# Fitting a nanobody to a TonB domain protein

An alanine in a helix of the target, a TonB C-terminal domain-containing protein from Flavobacterium, offers only a methyl side chain, yet three aromatic residues of the starting nanobody gather around it.

Target: MKNYLFLFLCLLTQNLFSQENVDKKALKKEYFTTAEIDVKPEFPGGGEKMYSFIAKNYKIPESKEKIIGKIYIVFIVETDGSILDVKITKDIGHGTGEEAIRVIKMFPKWKPGEKNGEKVRVQYQIPISIN

Starting nanobody: DVQLVESGGGSVQAGGSLRLSCAASGRTDGTFWMAWFRQAPGKEREFVVAIIPYNDSTSYADSVKGRFTISVDNAKDTVYLQMNSLKPEDTAVYYCAAEGPSYGDSGGKDYWGLGTQVTVSS

The two are predicted to dock like this:
């Protein structure tokens, strides 16, 4: 009875140490550009599917002025494929950047990037064109 | 398609400086990143530095940190590599590279310049 409880607690503490070390490594925010890695991250079905997803979900904001141009969005593809830290690096204005952020945050999990056989965090930038 | 043209290579003595330029032309408005790579004789091409246009994000190889600085002039679609405190080990052909949009591929298409020679003598 005592020995089983002690063994159970030891197993729990070892598991917690492993999880904490992984979390601390992830929090150090080391990431790569696609230039540095062996396998690029991928939207499910590839870049054409990514742009089809954007086209389907993006709603051009209402404006009296004609909205034409490019929006540049940067984000992090995590090791589990989740999308974090979505930011606009160049915007048209009129709410177009805010709408782009909304749509990018709807992304499904991506296939993560890899370097030396390991999944890595990758900073990725895409343009969105409004014609 | 994107076309890349490097310039600014040459010969310098150790401790000297050179500034490389990479002029991009064509369909540059979709470029994901721009980078410098180098290849020394008998060695594989290696990453030097990357920058994302319209962003302050840069990444340097450890061997060049503190000595090399990348910058971008987005108005001219030109990337610069300022190389200071040059060492004989920096001798290589330096290639400009970029990733741009591609249909059907997961990460875009890579574009490469023809390279510019940098020679650092002791």
């Amino acid at each position: 009875m005592k020995n089983y409880l002690f063994l159970f607690l030891c197993l729990l503490t070892q598991n917690l140490f492993s999880q904490e070390n992984v979390d601390k490594k992830a929090l150090k925010k080391e990431y790569f550009t696609t230039a540095e890695i062996d396998v690029k991250p991928e939207f499910p079905g590839g870049g054409e599917k990514m742009y089809s997803f954007i086209a389907k979900n993006y709603k051009i904001p209402e404006s009296k002025e004609k909205i034409i141009g490019k929006i540049y969005i940067v984000f992090i593809v995590e090791t589990d494929g989740s999308i974090l830290d979505v930011k606009i690096t160049k915007d048209i204005g009129h709410g177009t950047g805010e709408e782009a952020i909304r749509v990018i945050k709807m992304f499904p999990k991506w296939k993560p990037g890899e370097k030396n056989g390991e999944k890595v965090r990758v900073q990725y930038q895409i343009p969105i064109s409004i014609n | 398609d994107v076309q890349l043209v490097e310039s600014g290579g040459g010969s310098v003595q150790a401790g000297g400086s050179l500034r490389l330029s990479c002029a991009a032309s064509g369909r540059t408005d979709g470029t994901f990143w721009m980078a410098w790579f180098r290849q020394a004789p008998g060695k594989e091409r290696e990453f030097v530095v990357a920058i994302i246009p319209y962003n302050d994000s840069t990444s340097y190889a450890d061997s060049v940190k503190g000595r090399f600085t990348i910058s971008v002039d987005n108005a001219k679609d030109t990337v610069y590599l300022q190389m200071n405190s040059l060492k004989p080990e920096d001798t290589a052909v330096y290639y400009c590279a970029a990733e741009g949009p591609s249909y059907g591929d997961s990460g875009g298409k890579d574009y490469w310049g023809l390279g510019t020679q940098v020679t650092v003598s002791s």

Every structure and effect on binding described here comes from computation rather than experiment. Numbering is sequential along each chain, with no antibody scheme, and residues belong to the nanobody unless marked as the target's. Each mutant is built on the running best, initially the starting nanobody.

## Y103→D

Y103 in CDR3 has no lasting contact with the target. With aspartate in its place, predicted binding is essentially unchanged. D103 also finds no partner, which probably explains why swapping a ring for a charge matters so little. The change is not kept.

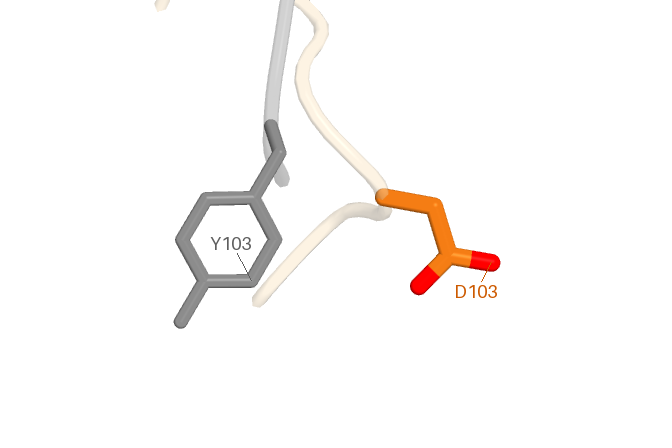
Y103→D, with the old side chain gray and the new one orange; target residues, blue in other close-ups, are too distant to appear. Here and below, any dashes link polar atoms that lie close in one sampled model; the description keeps to bonds found in a majority of the models.

## D29→Q, F32→L, E99→D and D110→E

In CDR1, D29 forms a salt bridge with target K70, and F32 rests against target Y124 and P127. In CDR3, E99 and D110 pair with target K40, and E99 also hydrogen-bonds to target T34. Predicted binding is greatly reduced. No reliable pose emerges, so altered acid reach and the missing ring are only possible causes.

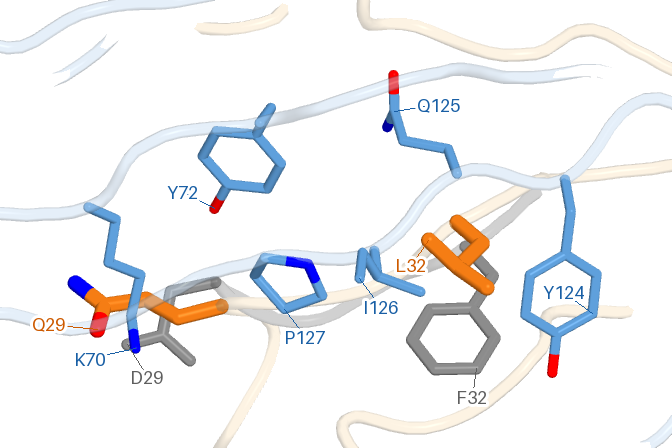
D29→Q and F32→L laid onto the earlier pose, beside target K70, Y72, Y124 and P127.

## S59→G

S59 in CDR2 hydrogen-bonds to target E36. Removing its side chain sharply reduces predicted binding. The mutant cannot be placed with confidence, but glycine plausibly leaves target E36 without this partner and loosens the nanobody backbone.

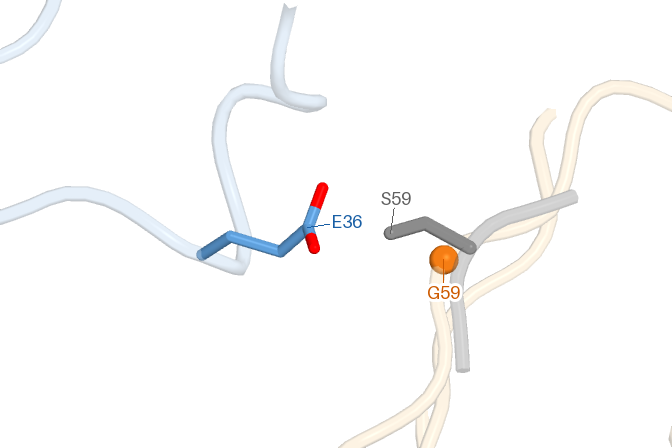
S59→G beside target E36.

## T31→I and G108→N

T31 in CDR1 grazes target Q125, and G108 in CDR3 just reaches target K40. Predicted binding is greatly improved, and this mutant becomes the running best.

N108 hydrogen-bonds to the backbone of target Q125, while I31 has no stable contact. The pose shifts, bringing I52 against target T33 and Y54 against target V74, and pairing D29 with target K90. An amide anchored to a strand backbone is a likely benefit, although neither change is tested alone.

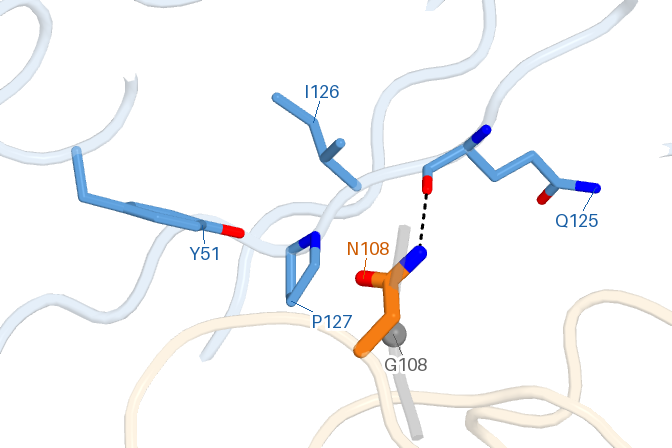
G108→N, with the old binder laid onto the new pose, near target Y51, Q125, I126 and P127.

## S106→V and G107→L

In CDR3, S106 lies against target Y51, and G107 skims target Y51 and P127. The hydrophobic pair reduces predicted binding. V106 keeps the tyrosine contact, L107 meets target G47, and D105 gains a salt bridge with target K70. These contacts do not explain the loss.

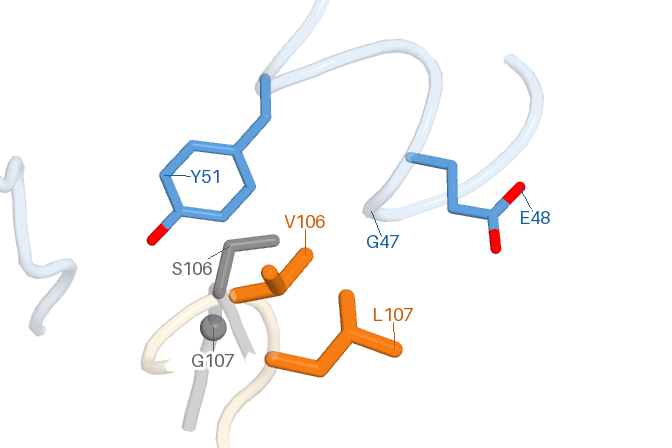
S106→V and G107→L beside target G47, E48 and Y51.

## S102→P

S102 in CDR3 only brushes target K70. With proline here, predicted binding is much reduced. P102 settles against target G47 and Y51, but the pose shifts, separating I52 from target T33 and Y54 from target V74. In this sequence, accommodating the rigid proline may cost more than its contacts return.

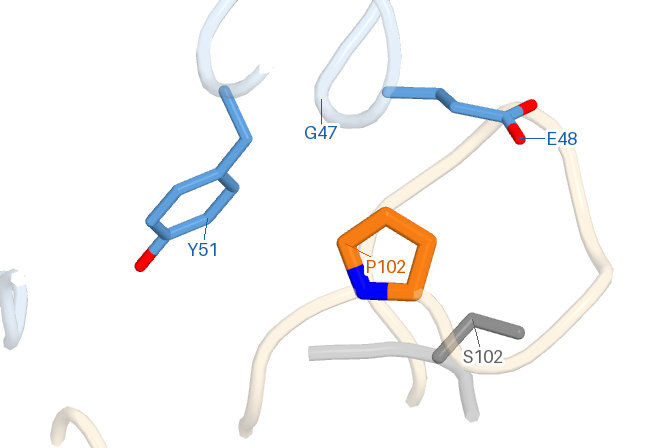
S102→P, with the old binder laid onto the new pose, near target G47, E48 and Y51.

## N108→M and D110→Q

N108 bonds to the backbone of target Q125, and D110 pairs with target K40. Predicted binding stays about the same, so the running best stands. M108 lies against target Q125 and P127, W33 gains contact with target T33, and both salt bridges to target K40 disappear. New packing may offset the lost polar bonds.

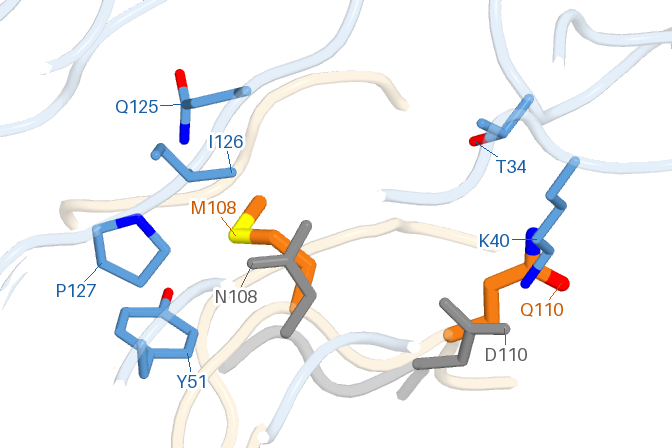
N108→M and D110→Q near target T34, K40, Q125 and P127.

## W33→I and G107→V

W33 in CDR1 hydrogen-bonds to target T34 and covers target A35, while G107 lightly touches target Y51 and P127. The result is a large reduction in predicted binding. In a shifted pose, I33 meets target T33 instead, and V107 has no steady partner. Losing the indole's broad face and hydrogen-bond donor is a plausible cause, though valine may contribute.

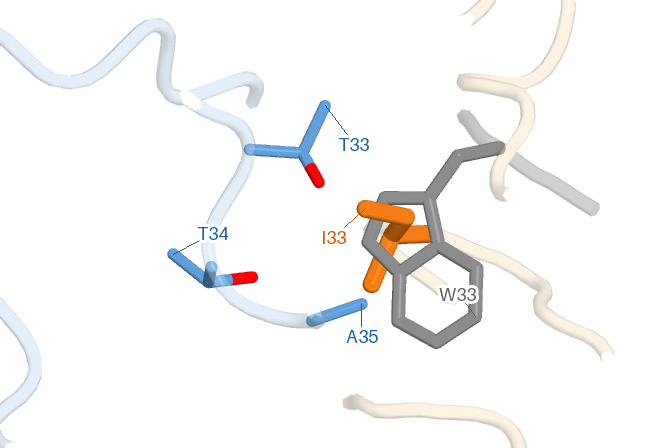
W33→I beside target T33, T34 and A35.

## I52→S and S106→D

I52 in CDR2 sits against target T33, and S106 against target Y51. Predicted binding falls steeply. Neither replacement holds its contact: serine is probably too small to fill the isoleucine's place, and aspartate may prefer water to the tyrosine ring. Their shares of the loss cannot be separated.

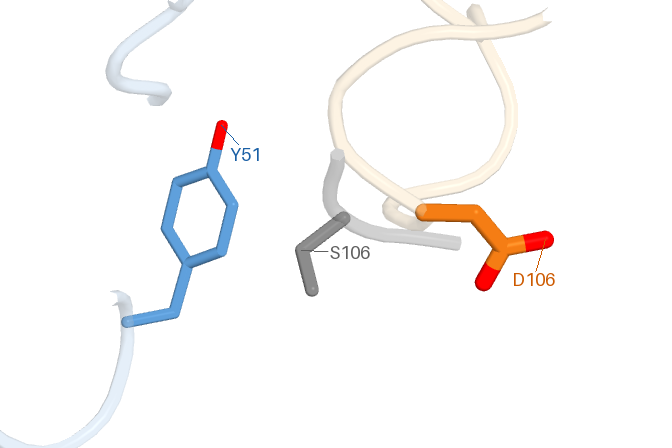
S106→D near target Y51.

## S59→V

S59 still offers its hydroxyl to target E36. Valine improves predicted binding and joins the running best.

V59 presses against target E36 without a hydrogen bond, and D105 replaces S106 against target Y51. Glutamate has a nonpolar stem as well as a charged tip. Together with the glycine result, this suggests that position 59 needs a side chain to meet the glutamate, and that packing can serve better than a hydroxyl.

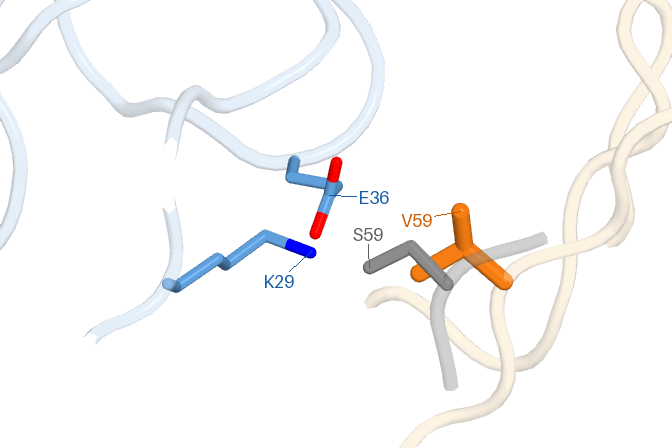
S59→V beside target K29 and E36.

## E99→D, S106→D, N108→D and D110→E

E99 and D110 hold target K40, N108 bonds to the backbone of target Q125, and S106 skirts target G47, E48 and Y51. Predicted binding is greatly reduced, and the model gives no trustworthy pose. Added negative charge may repel target E48. The changes at 99 and 110 also appear in the earlier four-change mutant, making them suspects without isolating either.

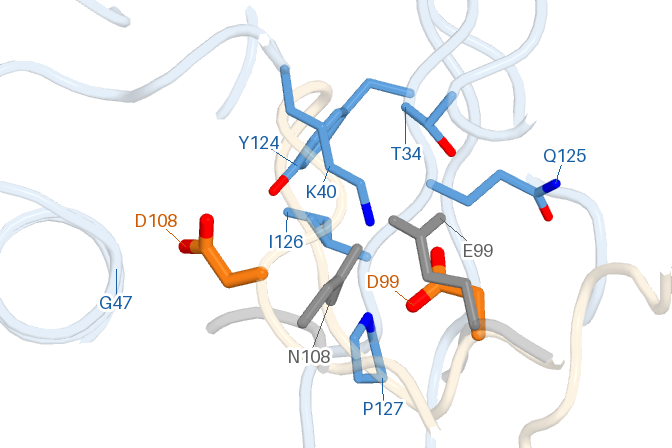
E99→D and N108→D laid onto the earlier pose, near target T34, K40 and Q125.

## W33→Y, M34→R, V59→S and G100→A

W33 engages target T34 and A35, and V59 meets target E36. M34 in CDR1 and G100 in CDR3 have no regular target contact. Together the changes strongly reduce predicted binding.

Y33 retains the packing but loses the hydrogen bond, S59 regains its bond to target E36, and F32 loses its backbone bond to target Q125. Undoing the valine probably accounts for part of the loss. R34 and A100 find no target partner, though arginine could disturb the fold at a usually buried position.

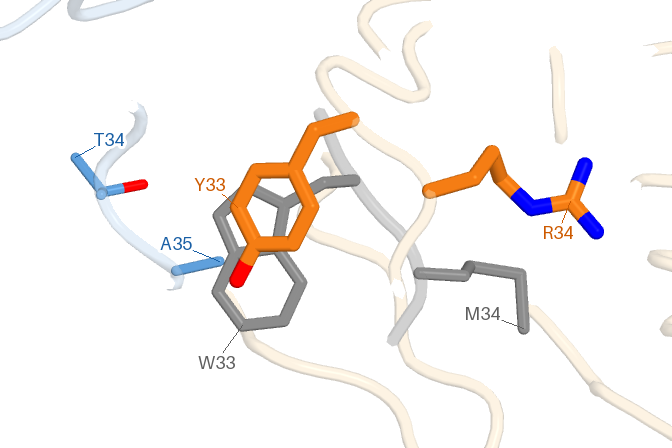
W33→Y and M34→R near target T34 and A35.

## S106→N and G107→D

Both original residues make glancing contact with the target helix around G47 and Y51. Predicted binding drops sharply. The replacements only graze target Y51, and D105 loses its hold on that ring, perhaps because the loop changes shape.

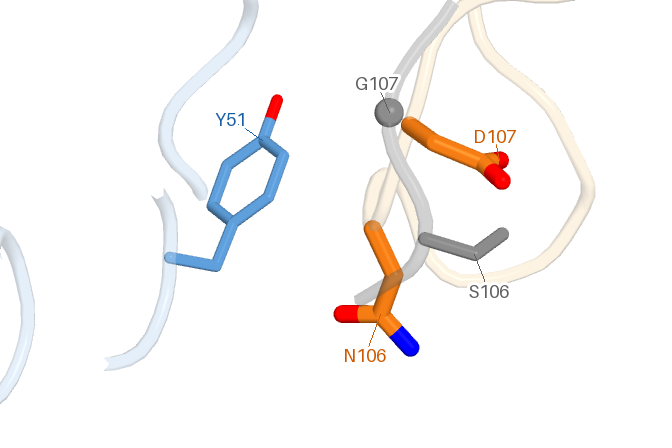
S106→N and G107→D, with the old binder laid onto the new pose, near target Y51.

## D29→K, D105→N, S106→G and G107→L

D29 now just brushes target Y72, D105 rests on target Y51, and S106 and G107 skim the same helix. This mutant has reduced predicted binding. N105 makes a backbone-to-backbone hydrogen bond with target E48, L107 meets target G47, G106 stays peripheral, and K29 has no partner. The new contacts may not repay the lost tyrosine packing.

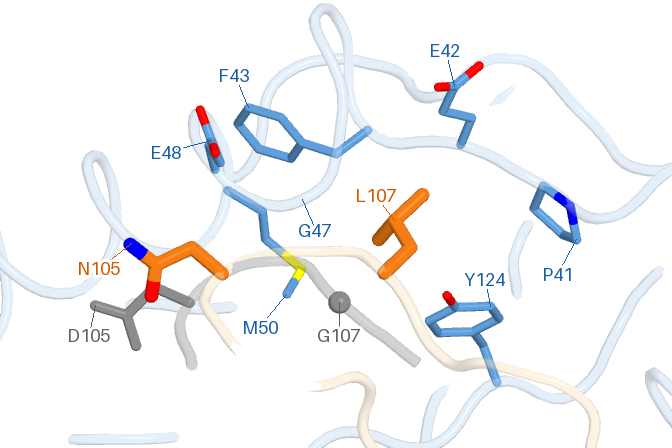
G107→L and D105→N near target F43, G47, E48 and M50.

## I52→L, S102→P, Y103→D and G107→D

I52 lies against target T33, S102 and Y103 have no steady contacts, and G107 grazes target G47 and Y51. Predicted binding is improved, making this the running best.

L52 keeps the contact with target T33, P102 fits against target Y51 and P127, and D107 hydrogen-bonds to the backbone of target G47. D103 remains free. Both S102→P and G107→D occur in earlier mutants with large losses, so their effects appear to depend on the surrounding sequence. Here the loop may accommodate them together, but no single change can take the credit.

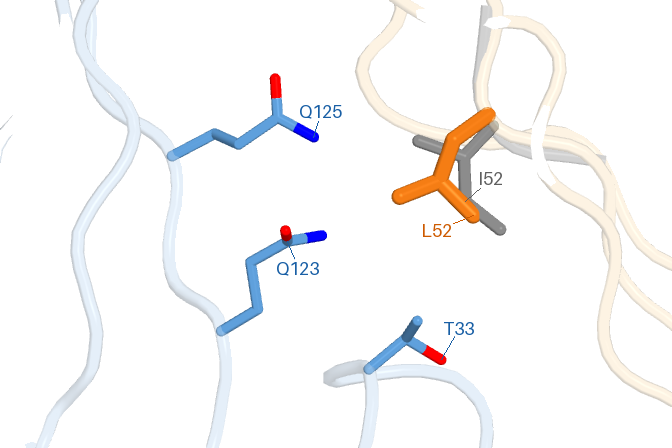
I52→L beside target T33, Q123 and Q125.

## What this target wants from a binder

The overall best design carries T31→I, I52→L, S59→V, S102→P, Y103→D, G107→D and G108→N. Its modelled interface is confident, and predicted binding is greatly improved over the start.

Final nanobody: DVQLVESGGGSVQAGGSLRLSCAASGRTDGIFWMAWFRQAPGKEREFVVAILPYNDSTVYADSVKGRFTISVDNAKDTVYLQMNSLKPEDTAVYYCAAEGPPDGDSDNKDYWGLGTQVTVSS

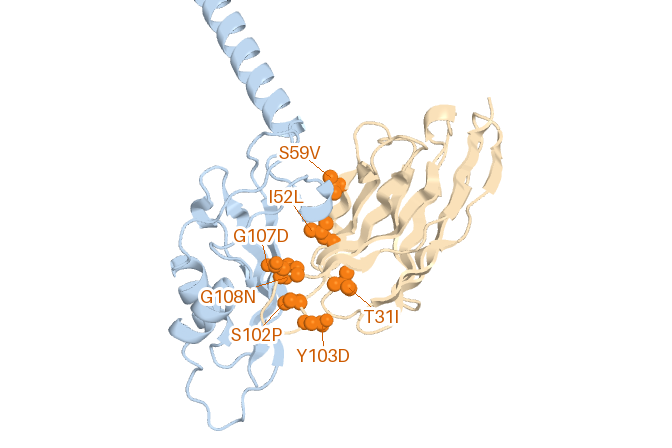
The final complex, with the target pale blue, the nanobody pale orange and changed side chains as orange spheres.

The predictions favor aromatic cover for target A35 from W33 and framework residues F37 and F47, with W33 and E99 hydrogen-bonding to target T34. Branched hydrophobic side chains at 52 and 59 suit target T33 and E36. F32 and Y54 cover the target's strands, where N108 bonds to the backbone. E99 and D110 pair with target K40, although those salt bridges are dispensable in the mutant carrying M108 and Q110. Around target G47 and Y51, the favored arrangement combines packing by P102 and D105 with a hydrogen bond from D107.

The predictions argue against glycine at 59 and, less directly, against replacing W33, shrinking residue 52 to serine or exchanging the acid lengths at 99 and 110. Every mutant that replaces S106 also fares worse, though always alongside other changes. CDR3 changes are best judged in combination, since a new local contact can come with a poorer predicted fit overall.